Q: What chemical problem does this site on the target, an OsmC family protein from Bacteroidota, pose for an antibody?

A: Its helices mix positively charged side chains with nonpolar and aromatic ones, beside a loop offering backbone groups and an acid. A binder has to cover the nonpolar surface while giving partners to the polar groups it buries. Every structure and outcome discussed here is computed, not measured.

Q: Here are the sequences, numbered sequentially along each chain.

Target: MAKVQAHIGNETYTTSIKTSAHEIIADEPKDKGGLDLGFSPAELLAASLSACTSVTLRMYANRKGWDLQGITTNVSFERDTLNNTSQFTVHIRLEGNLSPEERSRLLHVAENCPIHKTLTNPIQIETELS

Starting antibody Fv: VH: QVQLVQSGAEVKKPGASVKVSCKASGYTFTEYQISWVRQAPGQGLEWMGVIKTGRPANYAQKLQGRVTMTTDTSTSTAYMELRSLRSDDTAVYYCAREDDDYDGVWGQGTTVTVSS VL: DIQMTQSPSSLSASVGDRVTITCRASEDVMDELSWYQQKPGKAPKLLIYAASNLQTGVPSRFSGSGSGTDFTLTISSLQPEDFATYYCQQMDPSGTFGQGTKLEIK

A model of the two together, with the target as the first chain:
Amino acid sequence: MAKVQAHIGNETYTTSIKTSAHEIIADEPKDKGGLDLGFSPAELLAASLSACTSVTLRMYANRKGWDLQGITTNVSFERDTLNNTSQFTVHIRLEGNLSPEERSRLLHVAENCPIHKTLTNPIQIETELS
Amino acid sequence: QVQLVQSGAEVKKPGASVKVSCKASGYTFTEYQISWVRQAPGQGLEWMGVIKTGRPANYAQKLQGRVTMTTDTSTSTAYMELRSLRSDDTAVYYCAREDDDYDGVWGQGTTVTVSS
Amino acid sequence: DIQMTQSPSSLSASVGDRVTITCRASEDVMDELSWYQQKPGKAPKLLIYAASNLQTGVPSRFSGSGSGTDFTLTISSLQPEDFATYYCQQMDPSGTFGQGTKLEIK
Repeated sequence: MAKVQAHIGNETYTTSIKTSAHEIIADEPKDKGGLDLGFSPAELLAASLSACTSVTLRMYANRKGWDLQGITTNVSFERDTLNNTSQFTVHIRLEGNLSPEERSRLLHVAENCPIHKTLTNPIQIETELS
Repeated sequence: QVQLVQSGAEVKKPGASVKVSCKASGYTFTEYQISWVRQAPGQGLEWMGVIKTGRPANYAQKLQGRVTMTTDTSTSTAYMELRSLRSDDTAVYYCAREDDDYDGVWGQGTTVTVSS
Repeated sequence: DIQMTQSPSSLSASVGDRVTITCRASEDVMDELSWYQQKPGKAPKLLIYAASNLQTGVPSRFSGSGSGTDFTLTISSLQPEDFATYYCQQMDPSGTFGQGTKLEIK
């Protein structure tokens, strides 16, 4: 189970987001009235997919004994409010002595990370005031 | 023809260590992983871990801290050492060659008996 | 840790029967599921890899299906030499085996 607490005061729009052991700062870009002191909410969502993809590939290659030396993921996220759809685009660069077959398999594995699956399946969100 | 030939049966006392060898032939040893699997009498198969030359081994969590897997490329031999033996470590120990599609080449098994 | 649950744990069947054995993973393992046959005193023998691919030399009466968490091994017409114990195994992130299914002659 993942739990976070976010807090924003009267200042626009720097937001502290904490777990029991970690803290990050979220904000908005200056052209949206923020101070650009951290990732935007949309960037946090893209970052979640990027991190999950990278970790999943590292774990898989380690288990298979493949020579995966480095992973760079580039994720873009856009909402289409006209059609109520969202588009994630994931570009992956793999460093290491990997065959074409190993590279092709790693692409398939990337599409099966837990966050990828969460984003491609129905989601329930319950919201309450306290 | 791919072959895996294991060392002979061992009888050990509780608290001792055992080191089982698995000599590979018929393929390029460093290109494939060797997995280790054990089977207690009358029980199912239990995965112990996997190793490939030049990489850290990946161990079953329950055995972490008691097991060490190594390779010797000059002899094309994999080793599995299990320390602090207990009576429930009595089993047949297998090595197997693993590749992308899993593999069907298993060693003949090594019986390890732990008794006082 | 991924858990692999086989069902049934044992069954009795007659020559010529269609036999189905199932395996459920506690987490999605994609297609990384293999099936093995083991006879007493012998090392396991690979039957099916990547959920559905028949290993070379295995009779075509064996087949595998499924993906994700639910997998099935089917023997379409049971032969006398098929009485054995069958195991599933997932290979990512570990190599966990199911508890086995003993198939006995009726």

What does light D92V, in CDR-L3, do?

A: Predicted affinity increases. Asp92 lies against target Tyr60, and valine keeps that contact while also reaching target Arg63. A nonpolar side chain probably suits the ring and the arginine's carbon stem better than an acid does. This variant becomes the running best.

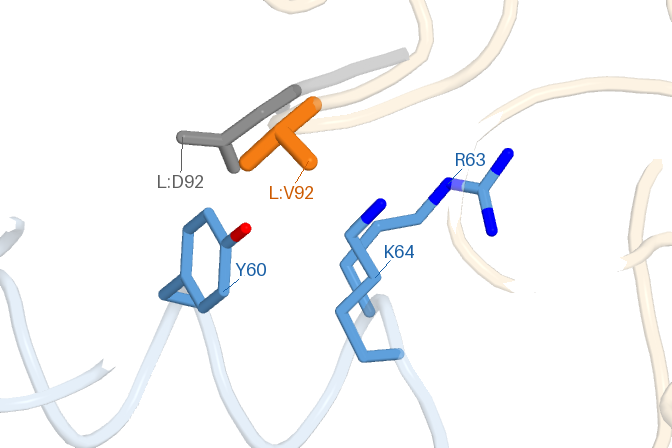
Light D92V by target Tyr60, Arg63 and Lys64, with the old side chain gray, the new one orange and target residues blue. Throughout, dashed lines are the polar contacts of just the one model drawn; the description keeps to bonds found in a majority of the models.

Q: And light V92A with light S94V, in the same loop?

A: The pair ranks lower. Ala92 still touches target Tyr60 but falls short of Arg63, while Val94 keeps serine's backbone hydrogen bond to that arginine. Lost packing is a plausible cause, though neither replacement is tested alone.

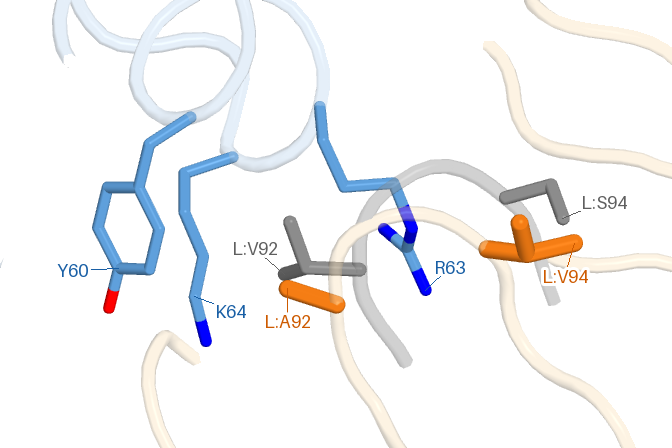
Light V92A and S94V by target Tyr60, Arg63 and Lys64.

Q: What about heavy K52A in CDR-H2 with light G95N in CDR-L3?

A: This variant ranks far lower, and its position on the target is uncertain. In the running best, heavy Lys52 rests on target Gly65 and hydrogen-bonds to its backbone, which alanine's side chain cannot do. Light Gly95 only grazes target Arg63, and asparagine might crowd the loop. Either could be responsible.

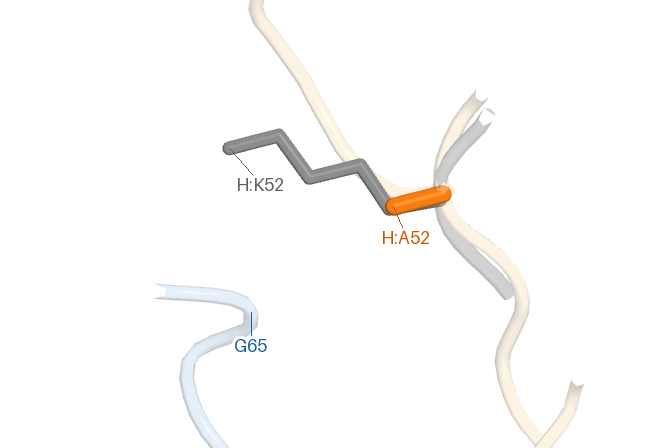
Heavy K52A by target Gly65, with the variant laid onto the earlier design's pose.

Q: How does heavy Q33E, in CDR-H1, fare?

A: It ranks far lower, with no reliable binding arrangement predicted. Gln33 hydrogen-bonds to the backbone of target Arg63 and lies against Lys64. Glutamate has a similar shape, but may put a negative charge against backbone carbonyl oxygens, an unfavorable pairing despite the basic side chains nearby.

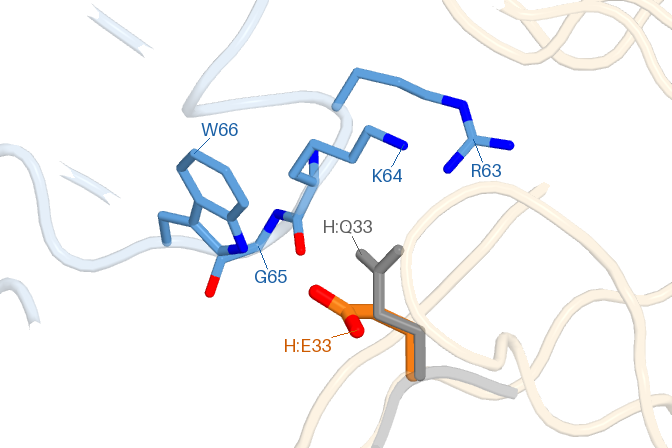
Heavy Q33E by target Arg63, Lys64, Gly65 and Trp66, with the variant laid onto the earlier design's pose.

Q: What follows from heavy N58V in CDR-H2 with light V92Y?

A: The modelled interaction gets stronger. Heavy residue 58 trades a hydrogen bond to the backbone of target Asn62 for packing against Arg63. Light Tyr92 covers target Met59 as well as Tyr60 and Arg63, and heavy Asp100 gains a hydrogen bond and packing with target Trp66. Broader nonpolar contact may explain the gain, but the credit cannot be divided. Both replacements join the running best.

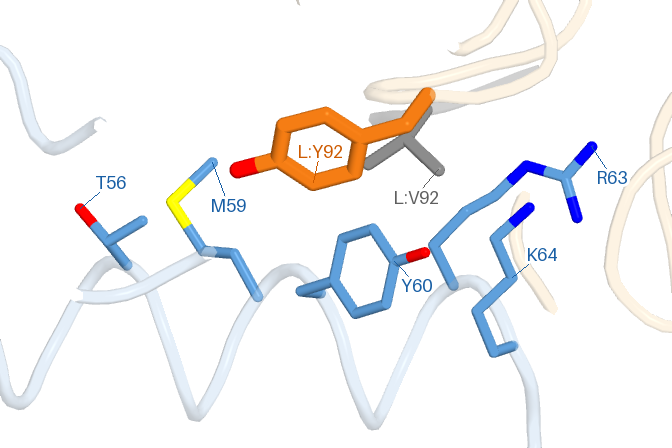
Light V92Y by target Thr56, Met59, Tyr60, Arg63 and Lys64.

Q: What happens with heavy D101E, in CDR-H3?

A: The ranking is about the same. The longer acid moves its salt bridge from target Lys64 to Arg105, apparently an even exchange. The running best keeps aspartate.

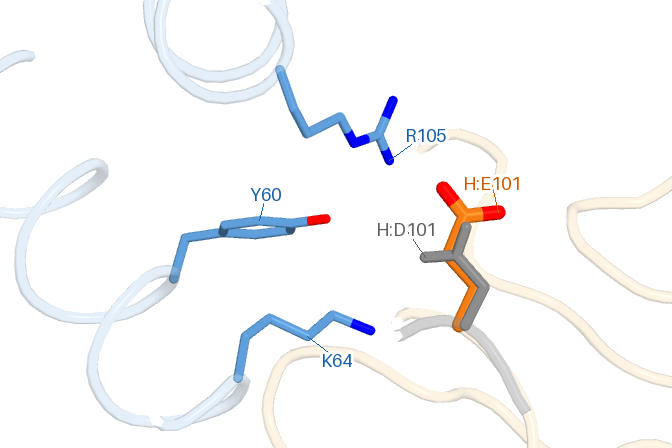
Heavy D101E by target Tyr60, Lys64 and Arg105.

Q: And light Y92P?

A: It ranks far lower, and the placement of the antibody becomes doubtful. Proline removes the ring that covers target Met59, Tyr60 and Arg63. Since the small valine is accepted here, proline's constraint on the loop backbone probably matters too.

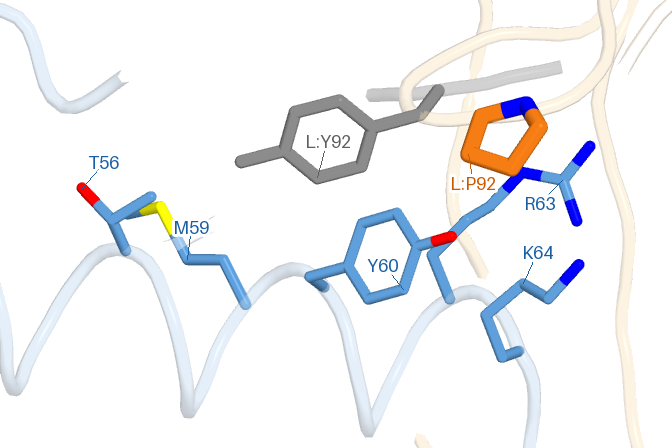
Light Y92P by target Thr56, Met59, Tyr60, Arg63 and Lys64.

Q: What about light E32L in CDR-L1 with light P93T in CDR-L3?

A: Predicted affinity decreases sharply. Glu32 forms salt bridges with target Lys64 and Arg105 and a hydrogen bond with Tyr60, whereas leucine keeps only the packing on Tyr60. Thr93 touches target Met59, where proline just brushes Arg63. Losing the polar network is the likelier cause, although the replacements come together and several heavy chain contacts also shift.

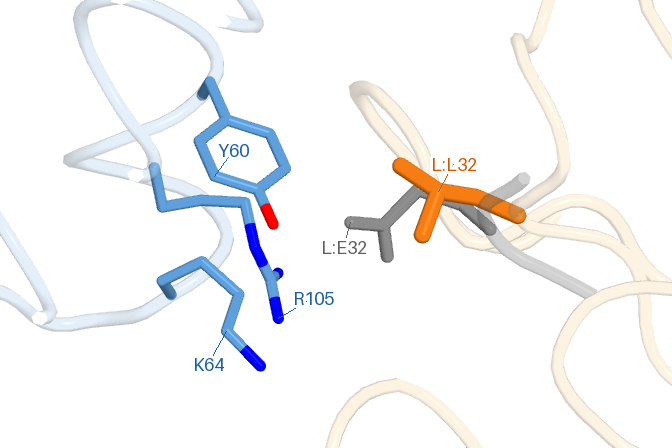
Light E32L by target Tyr60, Lys64 and Arg105.

Q: How does light M91F, in CDR-L3, compare?

A: The modelled interaction gets weaker. Residue 91 keeps its backbone hydrogen bond to target Arg63 and adds one to Lys64, but heavy Asp100 loses target Trp66, and heavy Gln33 loses its bond to the Lys64 backbone. The rigid ring may disturb the fit, though the contacts alone do not settle why.

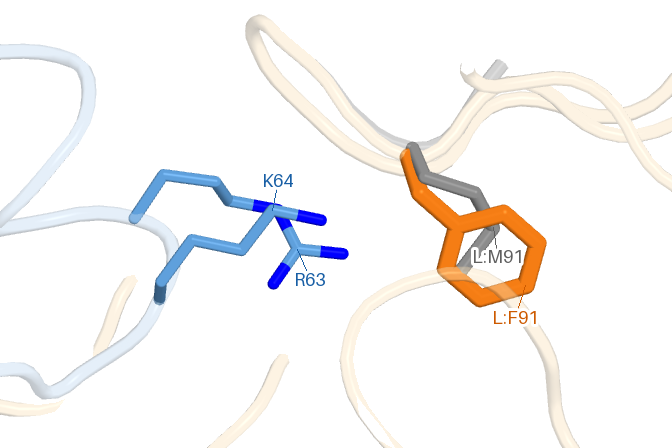
Light M91F by target Arg63 and Lys64.

Q: What does heavy Q33L do?

A: Predicted affinity is essentially unchanged. Leucine still lies against target Lys64 but gives up the hydrogen bonds to the Arg63 and Lys64 backbone, and heavy Asp100 again loses Trp66. Those bonds seem dispensable, which suggests that glutamate's problem here is its charge. Gln33 stays.

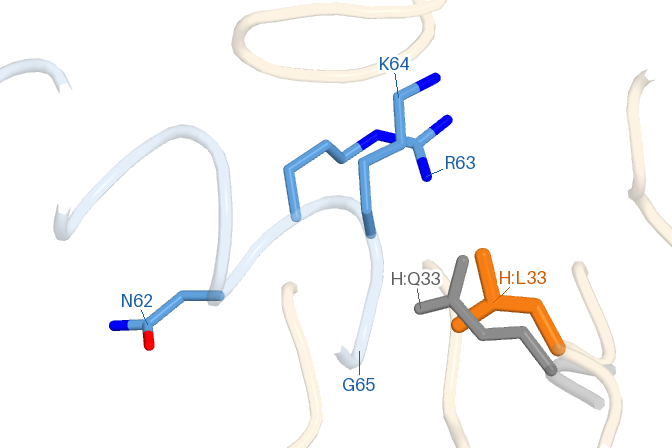
Heavy Q33L by target Asn62, Arg63, Lys64 and Gly65.

Q: And heavy R55L in CDR-H2 with heavy E98G in CDR-H3?

A: Together they rank far lower. Leu55 still touches target Gly65 but loses arginine's salt bridge with Asp67. Gly98 makes no lasting contact, where glutamate pairs with target Arg63. The missing charge pairs probably account for the drop, in unknown shares.

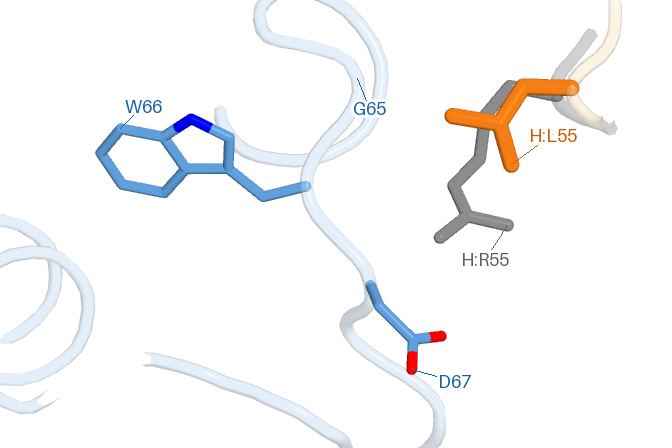
Heavy R55L by target Gly65, Trp66 and Asp67.

Q: What comes of heavy P56V in CDR-H2 with light P93L?

A: The variant ranks higher. Light Leu93 settles against target Met59 and Tyr60, where proline only skims Arg63. Heavy Val56 just reaches target Asn62, while Pro56 has no stable contact. Heavy Val58 also gains Asn62 and light Asp28 gains target Asn112, though heavy Asp100 loses Trp66. Added packing or the removal of two stiff prolines could explain the result. Both replacements enter the running best.

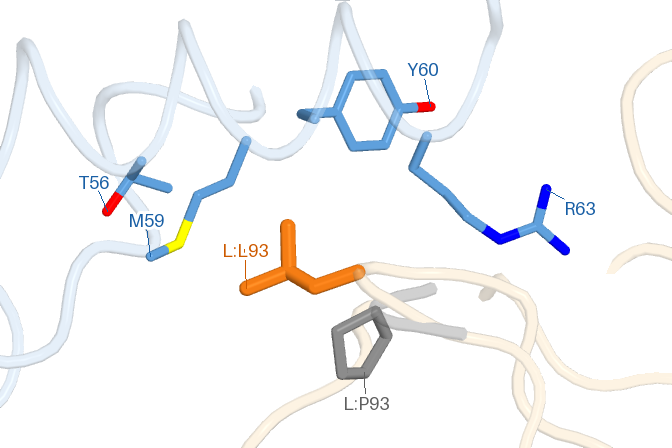
Light P93L by target Thr56, Met59, Tyr60 and Arg63.

Q: What about light M30L, in CDR-L1?

A: The modelled interaction holds about steady. Leucine covers target His108, Val109 and Asn112 just as methionine does, so either nonpolar side chain seems to suit this patch. Met30 stays.

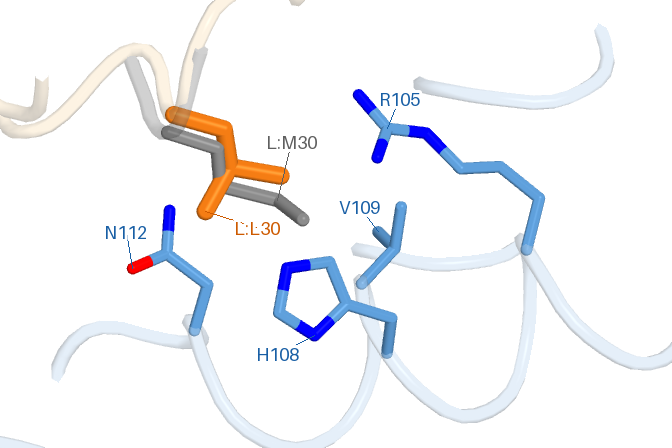
Light M30L by target Arg105, His108, Val109 and Asn112.

Q: And light M30H with light L93Q?

A: Predicted affinity decreases. His30 keeps target Asn112 but loses His108 and Val109. Gln93 leaves target Met59 and Tyr60, making a backbone hydrogen bond to Arg63 instead. Light Asp31 also loses its salt bridge with target Arg105, and light Asp28 loses Asn112. Reduced nonpolar cover may be the cause, but neither replacement is isolated.

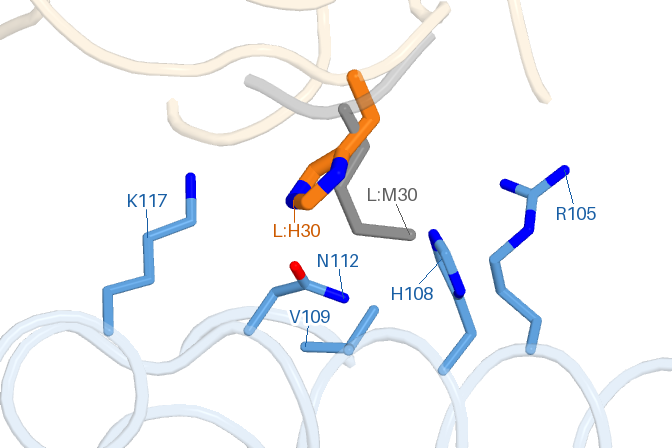
Light M30H by target Arg105, His108, Val109, Asn112 and Lys117.

Q: How do light M91W and light L93E fare?

A: They rank lower. Trp91 retains the backbone hydrogen bond to target Lys64 and adds packing on Arg63, while Glu93 keeps Met59 but loses Tyr60. Given the phenylalanine result, an aromatic ring at 91 may fit poorly, although glutamate could contribute.

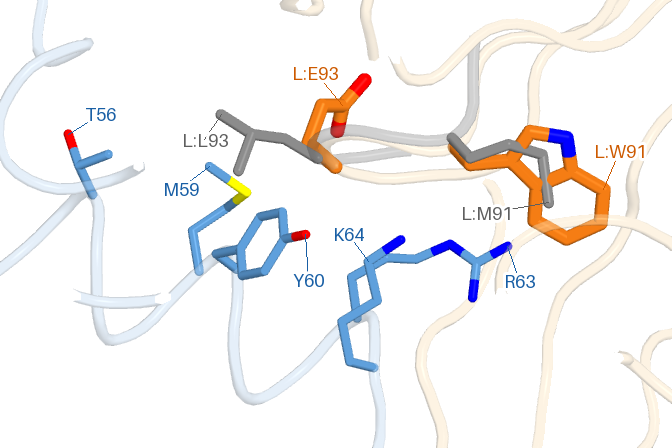
Light L93E and M91W by target Thr56, Met59, Tyr60, Arg63 and Lys64.

Q: What happens with heavy V56L and light L93D?

A: Predicted affinity stays about level. Heavy Leu56 loses valine's faint contact with target Asn62, and light Asp93 touches target Met59 but no longer Tyr60. Meanwhile, light Tyr92 picks up Met59 and heavy Arg55 bonds to the backbone of target Trp66, perhaps compensating. Leucine at 93 therefore looks optional, and the running best is unchanged.

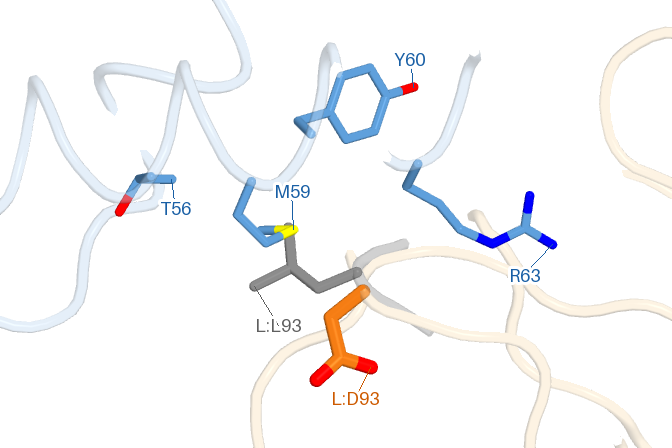
Light L93D by target Thr56, Met59, Tyr60 and Arg63.

Q: Which design is best overall?

A: The one carrying heavy P56V and N58V with light D92Y and P93L. It ranks far higher than the start, and its interface is predicted with confidence.

Final design: VH: QVQLVQSGAEVKKPGASVKVSCKASGYTFTEYQISWVRQAPGQGLEWMGVIKTGRVAVYAQKLQGRVTMTTDTSTSTAYMELRSLRSDDTAVYYCAREDDDYDGVWGQGTTVTVSS VL: DIQMTQSPSSLSASVGDRVTITCRASEDVMDELSWYQQKPGKAPKLLIYAASNLQTGVPSRFSGSGSGTDFTLTISSLQPEDFATYYCQQMYLSGTFGQGTKLEIK

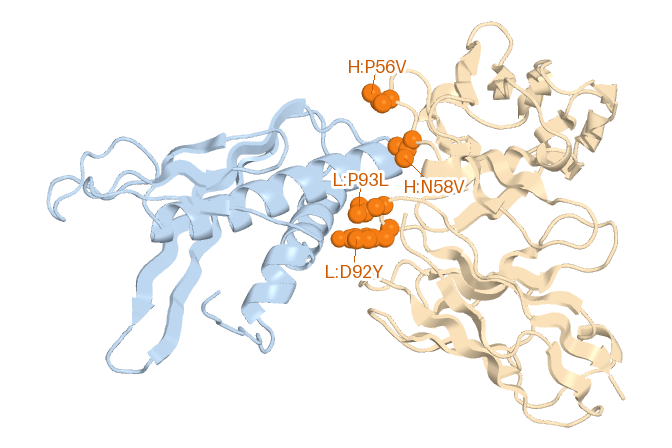
The whole final complex, with the target pale blue, the binder pale orange and side chains that differ from the start as orange spheres.

Q: What does this target want from a binder?

A: The predictions favor nonpolar packing surrounded by matched charges. Light 92 suits valine or tyrosine against target Tyr60, and light 30 suits methionine or leucine against target His108, Val109 and Asn112. Light Leu93 and heavy Val56 and Val58 add contact around target Met59, Tyr60 and Asn62, though their separate value is unresolved.

They also favor keeping light Glu32 against target Lys64 and Arg105, heavy Glu98 against Arg63, heavy Arg55 against Asp67 and heavy Lys52 on the Gly65 backbone, although each is tested only alongside another replacement. Heavy 101 accepts either acid, and heavy 33 accepts glutamine or leucine.

The predictions disfavor glutamate at heavy 33, proline at light 92, aromatic rings at light 91 and stripping away the charge pairs around the packed surface.